Variants of an antibody Fv against human lymphocyte antigen 86

The target is human lymphocyte antigen 86: GGGGKAWPTHVVCSDSGLEVLYQSCDPLQDFGFSVEKCSKQLKSNINIRFGIILREDIKELFLDLALMSQGSSVLNFSYPICEAALPKFSFCGRRKGEQIYYAGPVNNPEFTIPQGEYQVLLELYTEKRSTVACANATIMCS

The starting Fv, with VH and VL each numbered sequentially, is: VH: QVQLVQSGAEVKKPGASVKVSCKAFGYFFTFAFMHWVRQAPGQGLEWVGWIKINSGITRYAQKFQGRVTMTRDTSISTAYMELSRLRSDDTAVYYCARDLKSGVNALGSWGQGTMVTVSS VL: DIQMTQSPSSVSASVGDRVTIACQASQYIDERLNWYQQRPGKAPQLLIYAASYLHSGVPSRFSGSGSGTDFTLTINSLQPEDFATYYCQQFDDDPWTFGGGTKLEIK

Here is the predicted structure of the unmutated complex.
Amino acid sequence: GGGGKAWPTHVVCSDSGLEVLYQSCDPLQDFGFSVEKCSKQLKSNINIRFGIILREDIKELFLDLALMSQGSSVLNFSYPICEAALPKFSFCGRRKGEQIYYAGPVNNPEFTIPQGEYQVLLELYTEKRSTVACANATIMCS
Amino acid sequence: QVQLVQSGAEVKKPGASVKVSCKAFGYFFTFAFMHWVRQAPGQGLEWVGWIKINSGITRYAQKFQGRVTMTRDTSISTAYMELSRLRSDDTAVYYCARDLKSGVNALGSWGQGTMVTVSS
Amino acid sequence: DIQMTQSPSSVSASVGDRVTIACQASQYIDERLNWYQQRPGKAPQLLIYAASYLHSGVPSRFSGSGSGTDFTLTINSLQPEDFATYYCQQFDDDPWTFGGGTKLEIK
């Protein structure tokens, strides 16, 4: 990839034996993200806050997540966030130039984060391959 | 630096299938979109479709829907395009190409091309 | 599908000349247009993305302009390596479509 300015690293979690940091990998914008409660024992339907400006309409929206080891992905997940004709979130169907602020639950499985350090890459993108948000995250669980 | 290396030329009869491979070197493969573009002899460029490497999700141009299948094997950094029920007008050089970078819809890296000749 | 019309289909020019290649979309595509160069027997190479942004490593004698439906690729002071075929390509809607190409030949 090409060069660009690095966005600042943001802290999501910093206590209770769990440190979660992220940095935007979108060259065009930074974004806001937080979770209501930080816990190694992840409950279902955790509450988040998320803020961003759209550069494209969103008809369909997908989240790709890759768990990284030594520069290579070892586990990959892809989730549809917005589906055509079935808007699951109030921000689905929003147009280019709109500010989105979401505060509420996301559907997640329960699990306990194992001890260790993890690098996770995340990308939200549209059906037209436009990036809505990109994050490089570090999770340290003691 | 990205390098895309494609499989060698193929000669096929009408009605057959062809599977072209595209191996990627020197970059993070998983989040990329791999596109396929073809060029008939003496003609311009025609987009066939793309595959999102991480998810395996595909999108094909309508004229190829039902005849093209794009797949990938992330363990060997290789994408594939299979075209079935070949016709003489499928004779072309088939290119794999990837986006310049995340969020930029431009084909910044191209394979060397694979000539597929369909003749009776 | 969005049709992309390039003109001229070919142009003859000498080293040092200034050449302008036009590309017209059948509908409004904002600035969602790329330009590629293809030398004989070689794969295309990206020159300009999003109408006006020069790809890394491309000489500054290349420039792109336009928005909406009308776009221009300009090559100032042609060099011997610039004799090739040039394609515009829109990325506003699927399927992605290319112009018919403009062949730039030695005069």

Every structure and binding outcome described here comes from computation, not from experiment.

The first variant combines VH Thr30Tyr, Phe31Tyr and Trp50Asp, and is as poor a predicted binder as the start. Neither design is placed reliably on the target, so no contacts can be assigned.

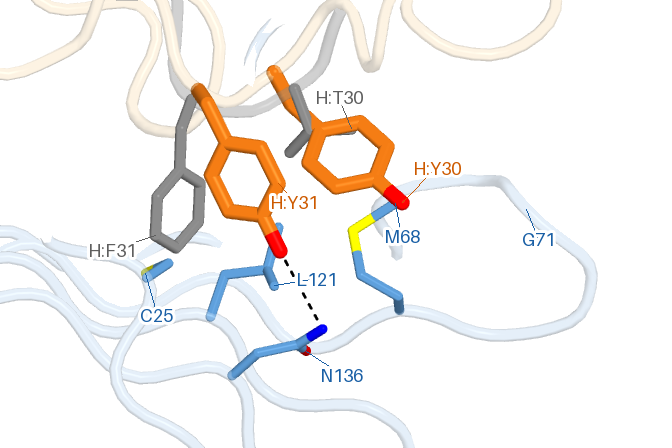
VH Phe31Tyr and Thr30Tyr near target Met68 and Leu121, with the old binder laid onto the new pose, old side chains gray, new ones orange and target residues blue. Each close-up shows one of several predicted models, with close polar atoms joined by dashes; a bond that most other predictions lack is treated as absent in the text.

With VH Thr30His, VH Asn54Thr and VL Asp94Tyr, predicted binding remains equally weak. These changes span CDR-H1, CDR-H2 and CDR-L3 without settling the Fv on a site.

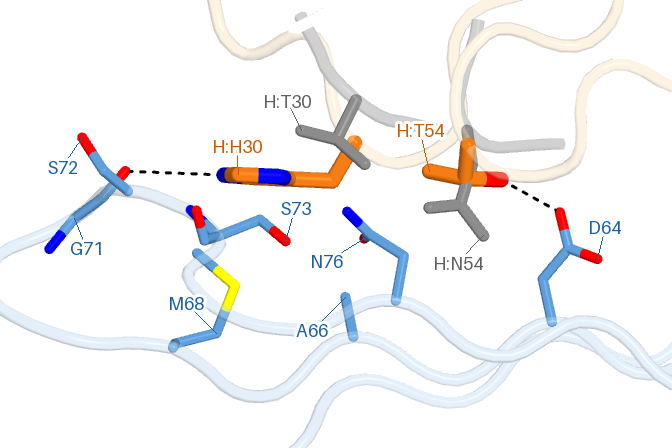
VH Thr30His and Asn54Thr near target Asp64, Met68 and Asn76.

VH Phe31Leu, Asn54Gln and Asn105Leu also leave predicted binding unchanged. A longer amide in CDR-H2 and a more hydrophobic CDR-H3 yield no dependable complex.

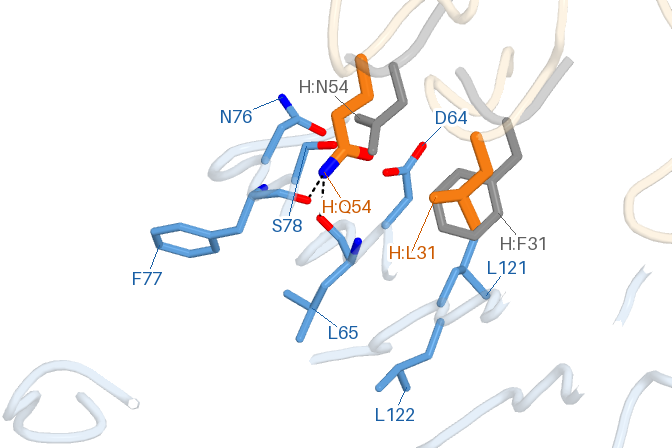
VH Phe31Leu and Asn54Gln near target Asp64, Asn76 and Leu121.

VH Phe31Leu alone is no more likely to bind, by the model. Exchanging this CDR-H1 ring for a branched chain leaves the placement uncertain.

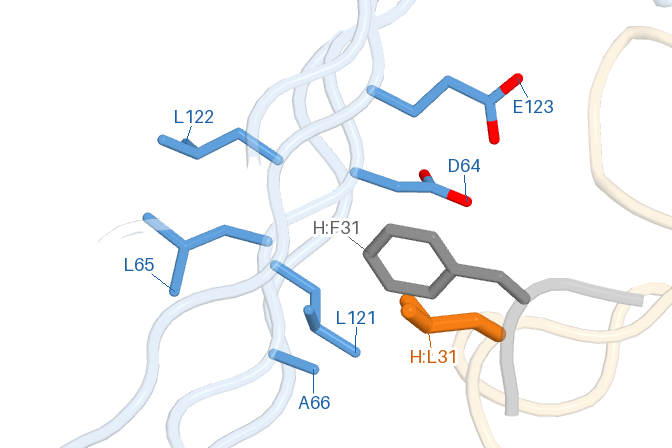
VH Phe31Leu near target Asp64, Ala66 and Leu121.

Pairing VH Phe31Tyr with Asn54Trp keeps the modelled interaction just as weak. The added aromatic surface finds no well-defined seat.

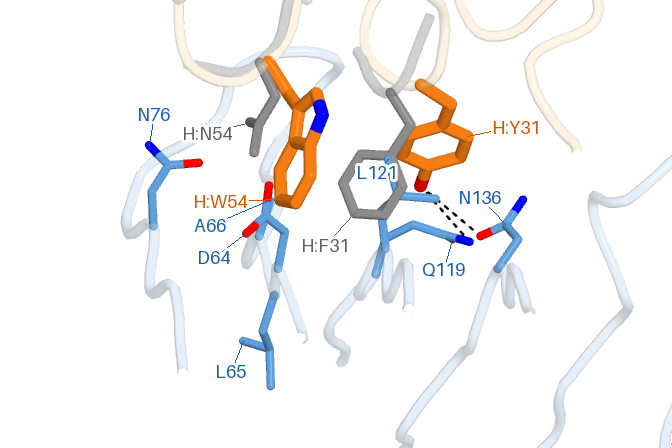
VH Phe31Tyr and Asn54Trp near target Asp64, Asn76 and Leu121, with the old binder laid onto the new pose.

VH Phe28Thr, Phe31Leu and Asp99Glu give another equally poor predicted binder. Its orientation is again too doubtful to interpret.

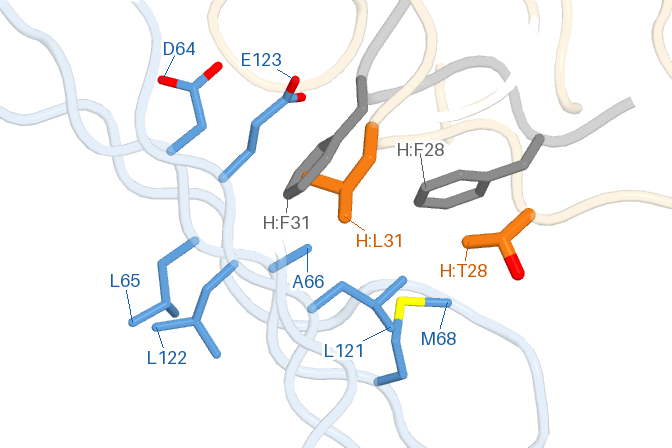
VH Phe31Leu and Phe28Thr near target Ala66, Met68 and Leu121.

VH Lys52Leu makes no difference to predicted binding. Removing this CDR-H2 charge does not resolve the pose, and the start remains the running best.

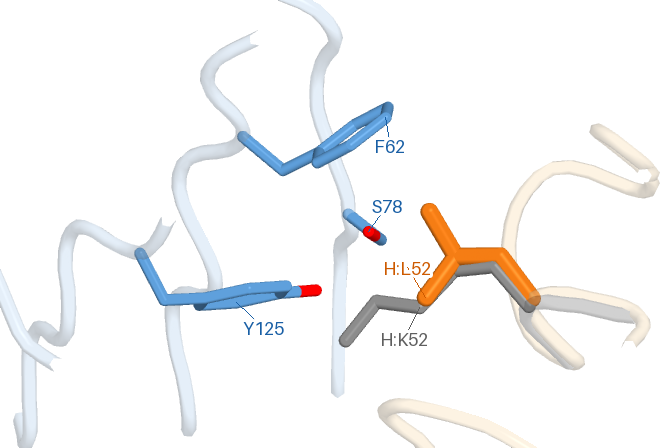
VH Lys52Leu near target Phe62, Ser78 and Tyr125, with the old binder laid onto the new pose.

With VH Phe28Thr, Ile57Arg and Asn105Gln, predicted binding is much stronger, and this variant becomes the running best. In CDR-H2, VH Arg57 lies against target Phe62 and hydrogen-bonds to target Ser78, both strand residues. Arginine suits such a mixed patch because it offers both a surface for packing and hydrogen-bond donors, which isoleucine lacks. In CDR-H3, VH Gln105 bonds to the backbone of target Lys128 and rests on target Arg129. VH Thr28 makes no lasting contact and has already appeared in a variant that brought no gain. The other two mutations are therefore the likelier contributors, although neither is tested alone.

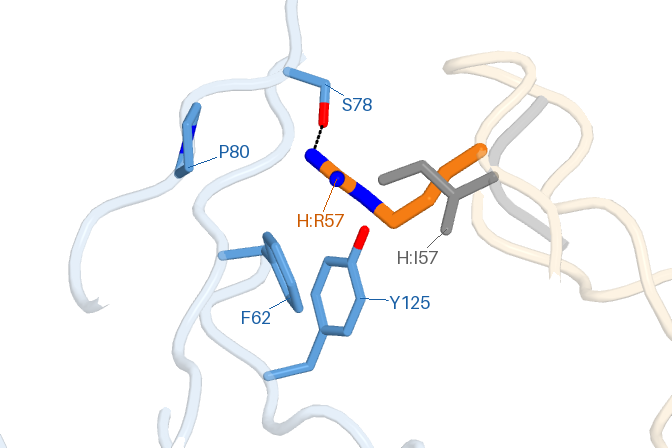
VH Ile57Arg near target Phe62, Ser78 and Tyr125.

Adding VH Asn54Glu, VH Ser102Asp and VL Trp96Gln leaves predicted binding about the same, and they are not kept. VH Asn54 hydrogen-bonds to target Asp64, whereas glutamate puts a negative charge near both that residue and target Glu123. VH residue 102 trades its hydrogen bond to target Glu123 for contact with target Pro27, and VL Gln96 only grazes target Arg129, which the tryptophan packs against. New hydrogen bonds, from VH His35 to target Arg129 and from VH Ser55 to target Asp64, may offset these apparent costs.

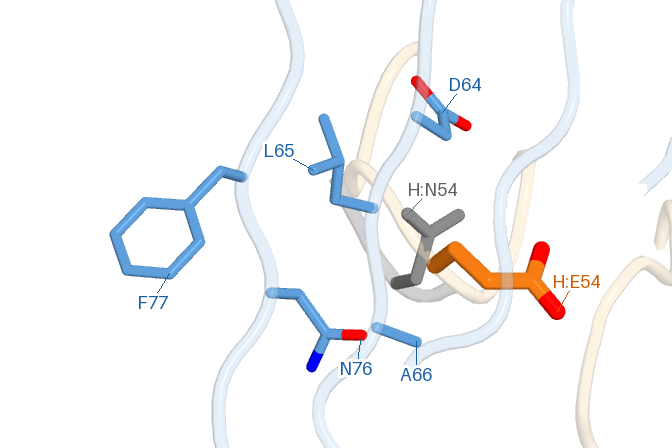
VH Asn54Glu near target Asp64 and Asn76.

VH Asp99Glu with VL Asp94Ile makes a far better predicted binder, and both mutations are carried forward. The salt bridge to target Arg129 changes hands. It previously comes from VL Asp94, while VH Asp99 has no stable contact; now VH Glu99, one methylene longer, pairs with the arginine and packs along it. VL Ile94 lies against target Lys128, whose long side chain offers nonpolar surface. The pose also shifts: VH Arg57 gains a hydrogen bond to target Tyr125 and VH Val104 meets target Pro27, while VH Lys52 leaves target Glu123 and Tyr125. A better fit around this basic loop plausibly explains the gain, but the two mutations cannot be credited separately.

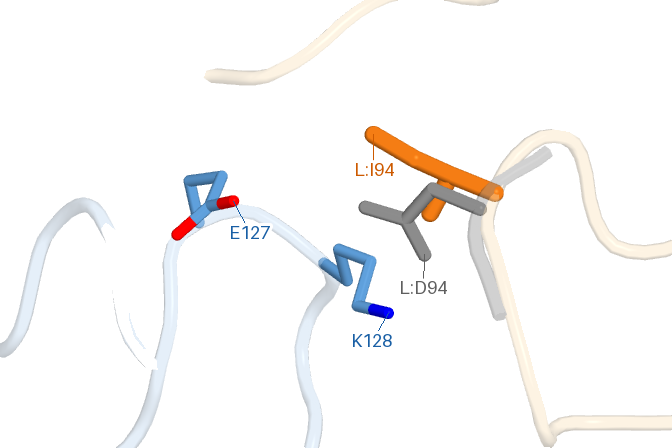
VL Asp94Ile near target Glu127 and Lys128, with the old binder laid onto the new pose.

On introducing VH Phe33Gln, the modelled interaction gets much weaker, so phenylalanine stays. Its ring, in CDR-H1, packs against both Tyr125 and Arg129 of the target. Glutamine keeps contact with the arginine and even hydrogen-bonds to it, but loses the tyrosine, and VH Glu99 no longer packs along that arginine. The new polar bond seems a poor substitute for a broad aromatic surface spanning both residues.

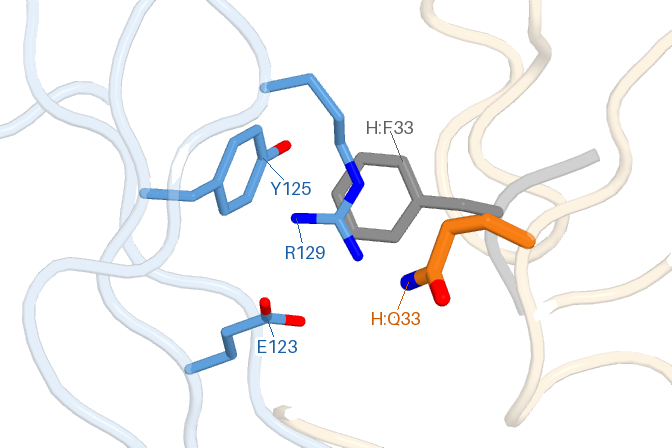
VH Phe33Gln near target Glu123, Tyr125 and Arg129.

VH Ser102Val slightly improves predicted binding and joins the running best. In the current pose, this CDR-H3 serine only brushes target Cys25, Glu123 and Cys134, whereas valine packs against the latter two. VL Tyr53 also picks up target Gly3. The modest gain is consistent with a small branched side chain filling a little spare room.

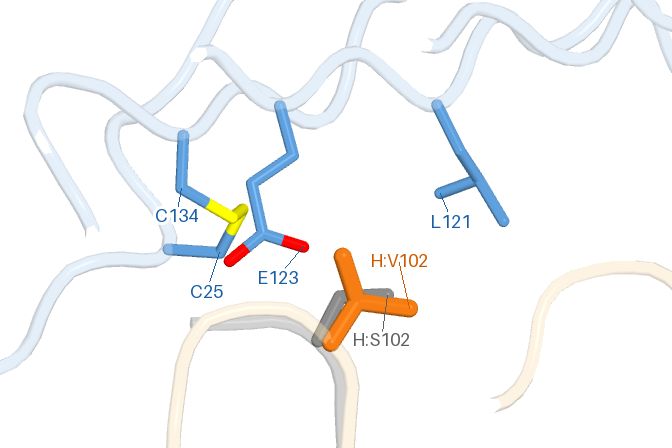
VH Ser102Val near target Cys25, Glu123 and Cys134.

The combination of VH Phe31Leu, VH Gln105Asn and VL Glu31Gly is about as likely to bind, by the model, and is set aside. VH Phe31 covers target Asp64, Leu65, Ala66 and Leu121, while leucine meets target Met68 instead. VH Asn105 exchanges packing on target Arg129 and Ser130 for hydrogen bonds to target Thr131. Glycine at VL position 31 gives up a salt bridge to target Arg55 and most of the contact with target Leu28, though VL Arg32 now reaches that leucine. Gains and losses may simply balance.

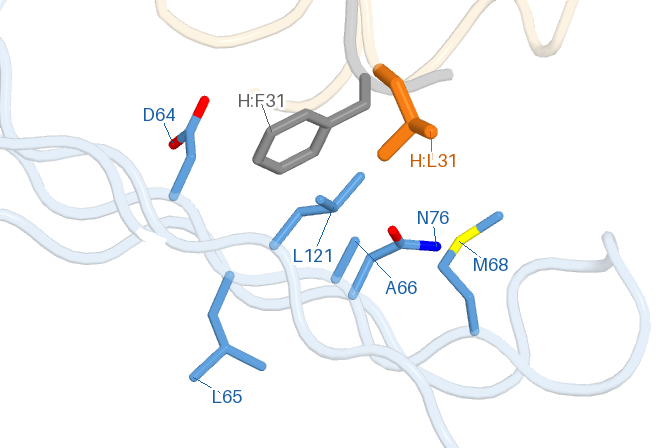
VH Phe31Leu near target Asp64, Ala66, Met68 and Leu121.

Predicted binding is essentially unchanged by VH Phe31Ile, and the running best stands. The ring's packing gives way to glancing contacts with target residues including Ala66, Met68 and Leu121. VH Asn54 and Arg57 lose their bonds to target Asp64, while VH Thr28 gains contact with target Ser73 and VH Lys52 packs against target Asp64. This part of the interface appears able to rearrange around different hydrophobic residues.

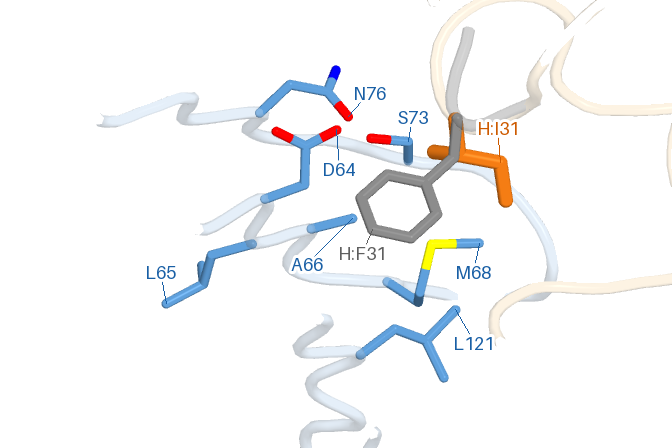
VH Phe31Ile near target Ala66, Met68, Ser73 and Leu121.

VH Asn54Lys gives a comparable predicted binder and is not retained. Asparagine bonds to target Asp64 and touches target Asn76; lysine lies against target Ser78 instead, forming no salt bridge with the aspartate. VH Arg57 loses its bonds to target Asp64 and Ser78 but pairs with target Glu60. Having alternative acidic partners may make CDR-H2 tolerant of the change.

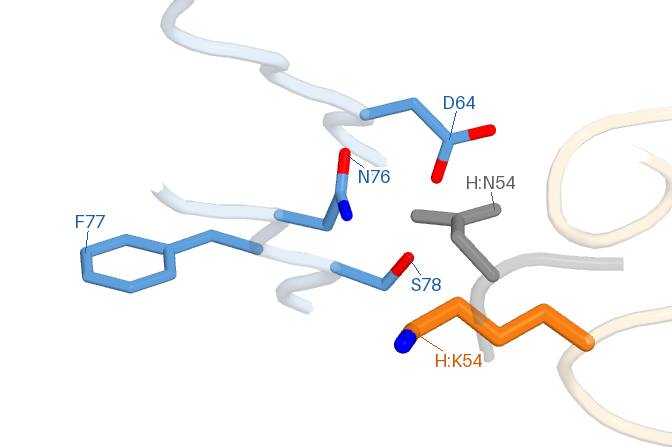
VH Asn54Lys near target Asp64, Asn76 and Ser78.

With VL Trp96Tyr, predicted binding is reduced, and tryptophan is kept. Both rings rest on target Arg129, and tyrosine adds a hydrogen bond to the backbone of target Lys128. Other bonds form nearby, but packing is lost between VH Gln105 and target Ser130, VL Glu31 and target Leu28, and VL Tyr53 and target Gly3. The contacts do not clearly explain the decline. Nor is tryptophan shown to be indispensable, since glutamine is tolerated here in an earlier background, alongside other mutations.

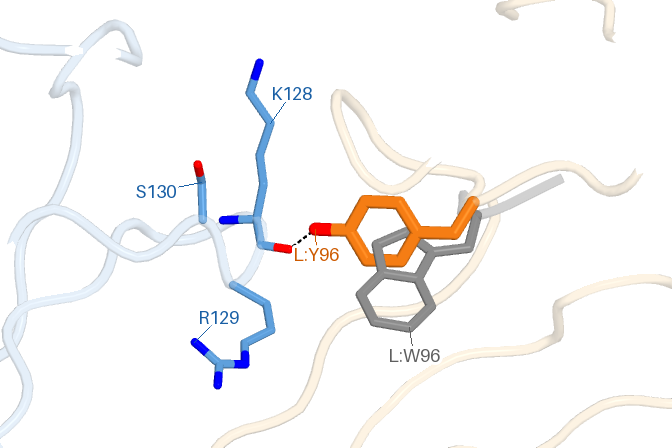
VL Trp96Tyr near target Lys128, Arg129 and Ser130.

VH Ala32Tyr leaves the modelled interaction about as strong as before and is not adopted. Neither side chain engages the target consistently. Neighbouring VH Phe31 moves from target Asp64 and Leu65 to target Met68 and Ser73, again at no evident cost.

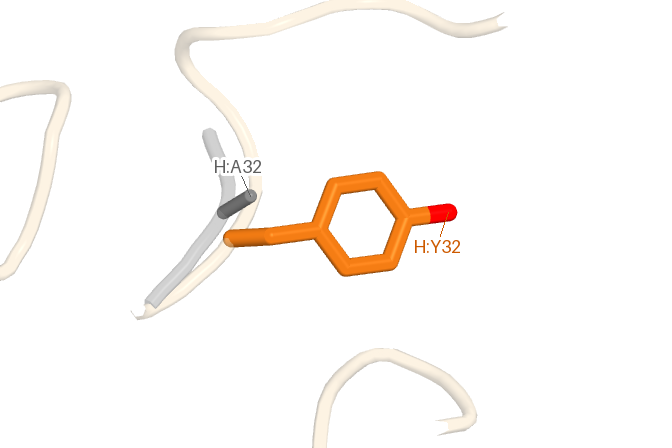
VH Ala32Tyr, with no target residue close enough to be drawn.

The overall best design carries VH Phe28Thr, Ile57Arg, Asp99Glu, Ser102Val and Asn105Gln, together with VL Asp94Ile. It is a far better predicted binder than the start, and its interface is modelled with confidence.

Its sequence is: VH: QVQLVQSGAEVKKPGASVKVSCKAFGYTFTFAFMHWVRQAPGQGLEWVGWIKINSGRTRYAQKFQGRVTMTRDTSISTAYMELSRLRSDDTAVYYCARELKVGVQALGSWGQGTMVTVSS VL: DIQMTQSPSSVSASVGDRVTIACQASQYIDERLNWYQQRPGKAPQLLIYAASYLHSGVPSRFSGSGSGTDFTLTINSLQPEDFATYYCQQFDDIPWTFGGGTKLEIK

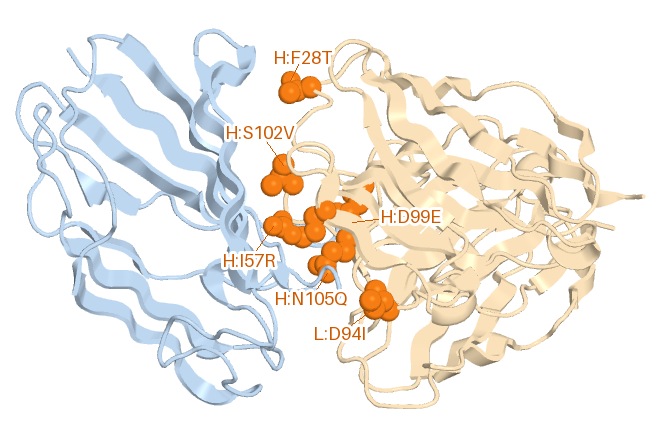
The whole final complex, with the target pale blue, the binder pale orange and side chains that differ from the start as orange spheres.

The predictions favor a binder that surrounds the target loop bearing Lys128 and Arg129. VH Phe33, VH Trp50 and VL Trp96 supply aromatic packing for the arginine, VH Glu99 supplies an acid long enough to reach it, and VH Gln105 lies alongside. VL Asp93 and Ile94 rest against the lysine. On the target strands, the preferred design uses VH Arg57 to span Phe62, Asp64, Ser78 and Tyr125, and the small hydrophobic VH Val102 to meet Glu123 and Cys134. VH Lys52 and Arg59 add positive charges opposite target Asp64 and Glu60. Of the retained mutations, only the valine has its benefit shown in isolation.

By the model, VH positions 31, 32 and 54 accept the substitutions tried but gain little from them. The changes to avoid in this pose are a polar amide in place of VH Phe33 and a smaller ring in place of VL Trp96: each adds a hydrogen bond, yet weakens predicted binding.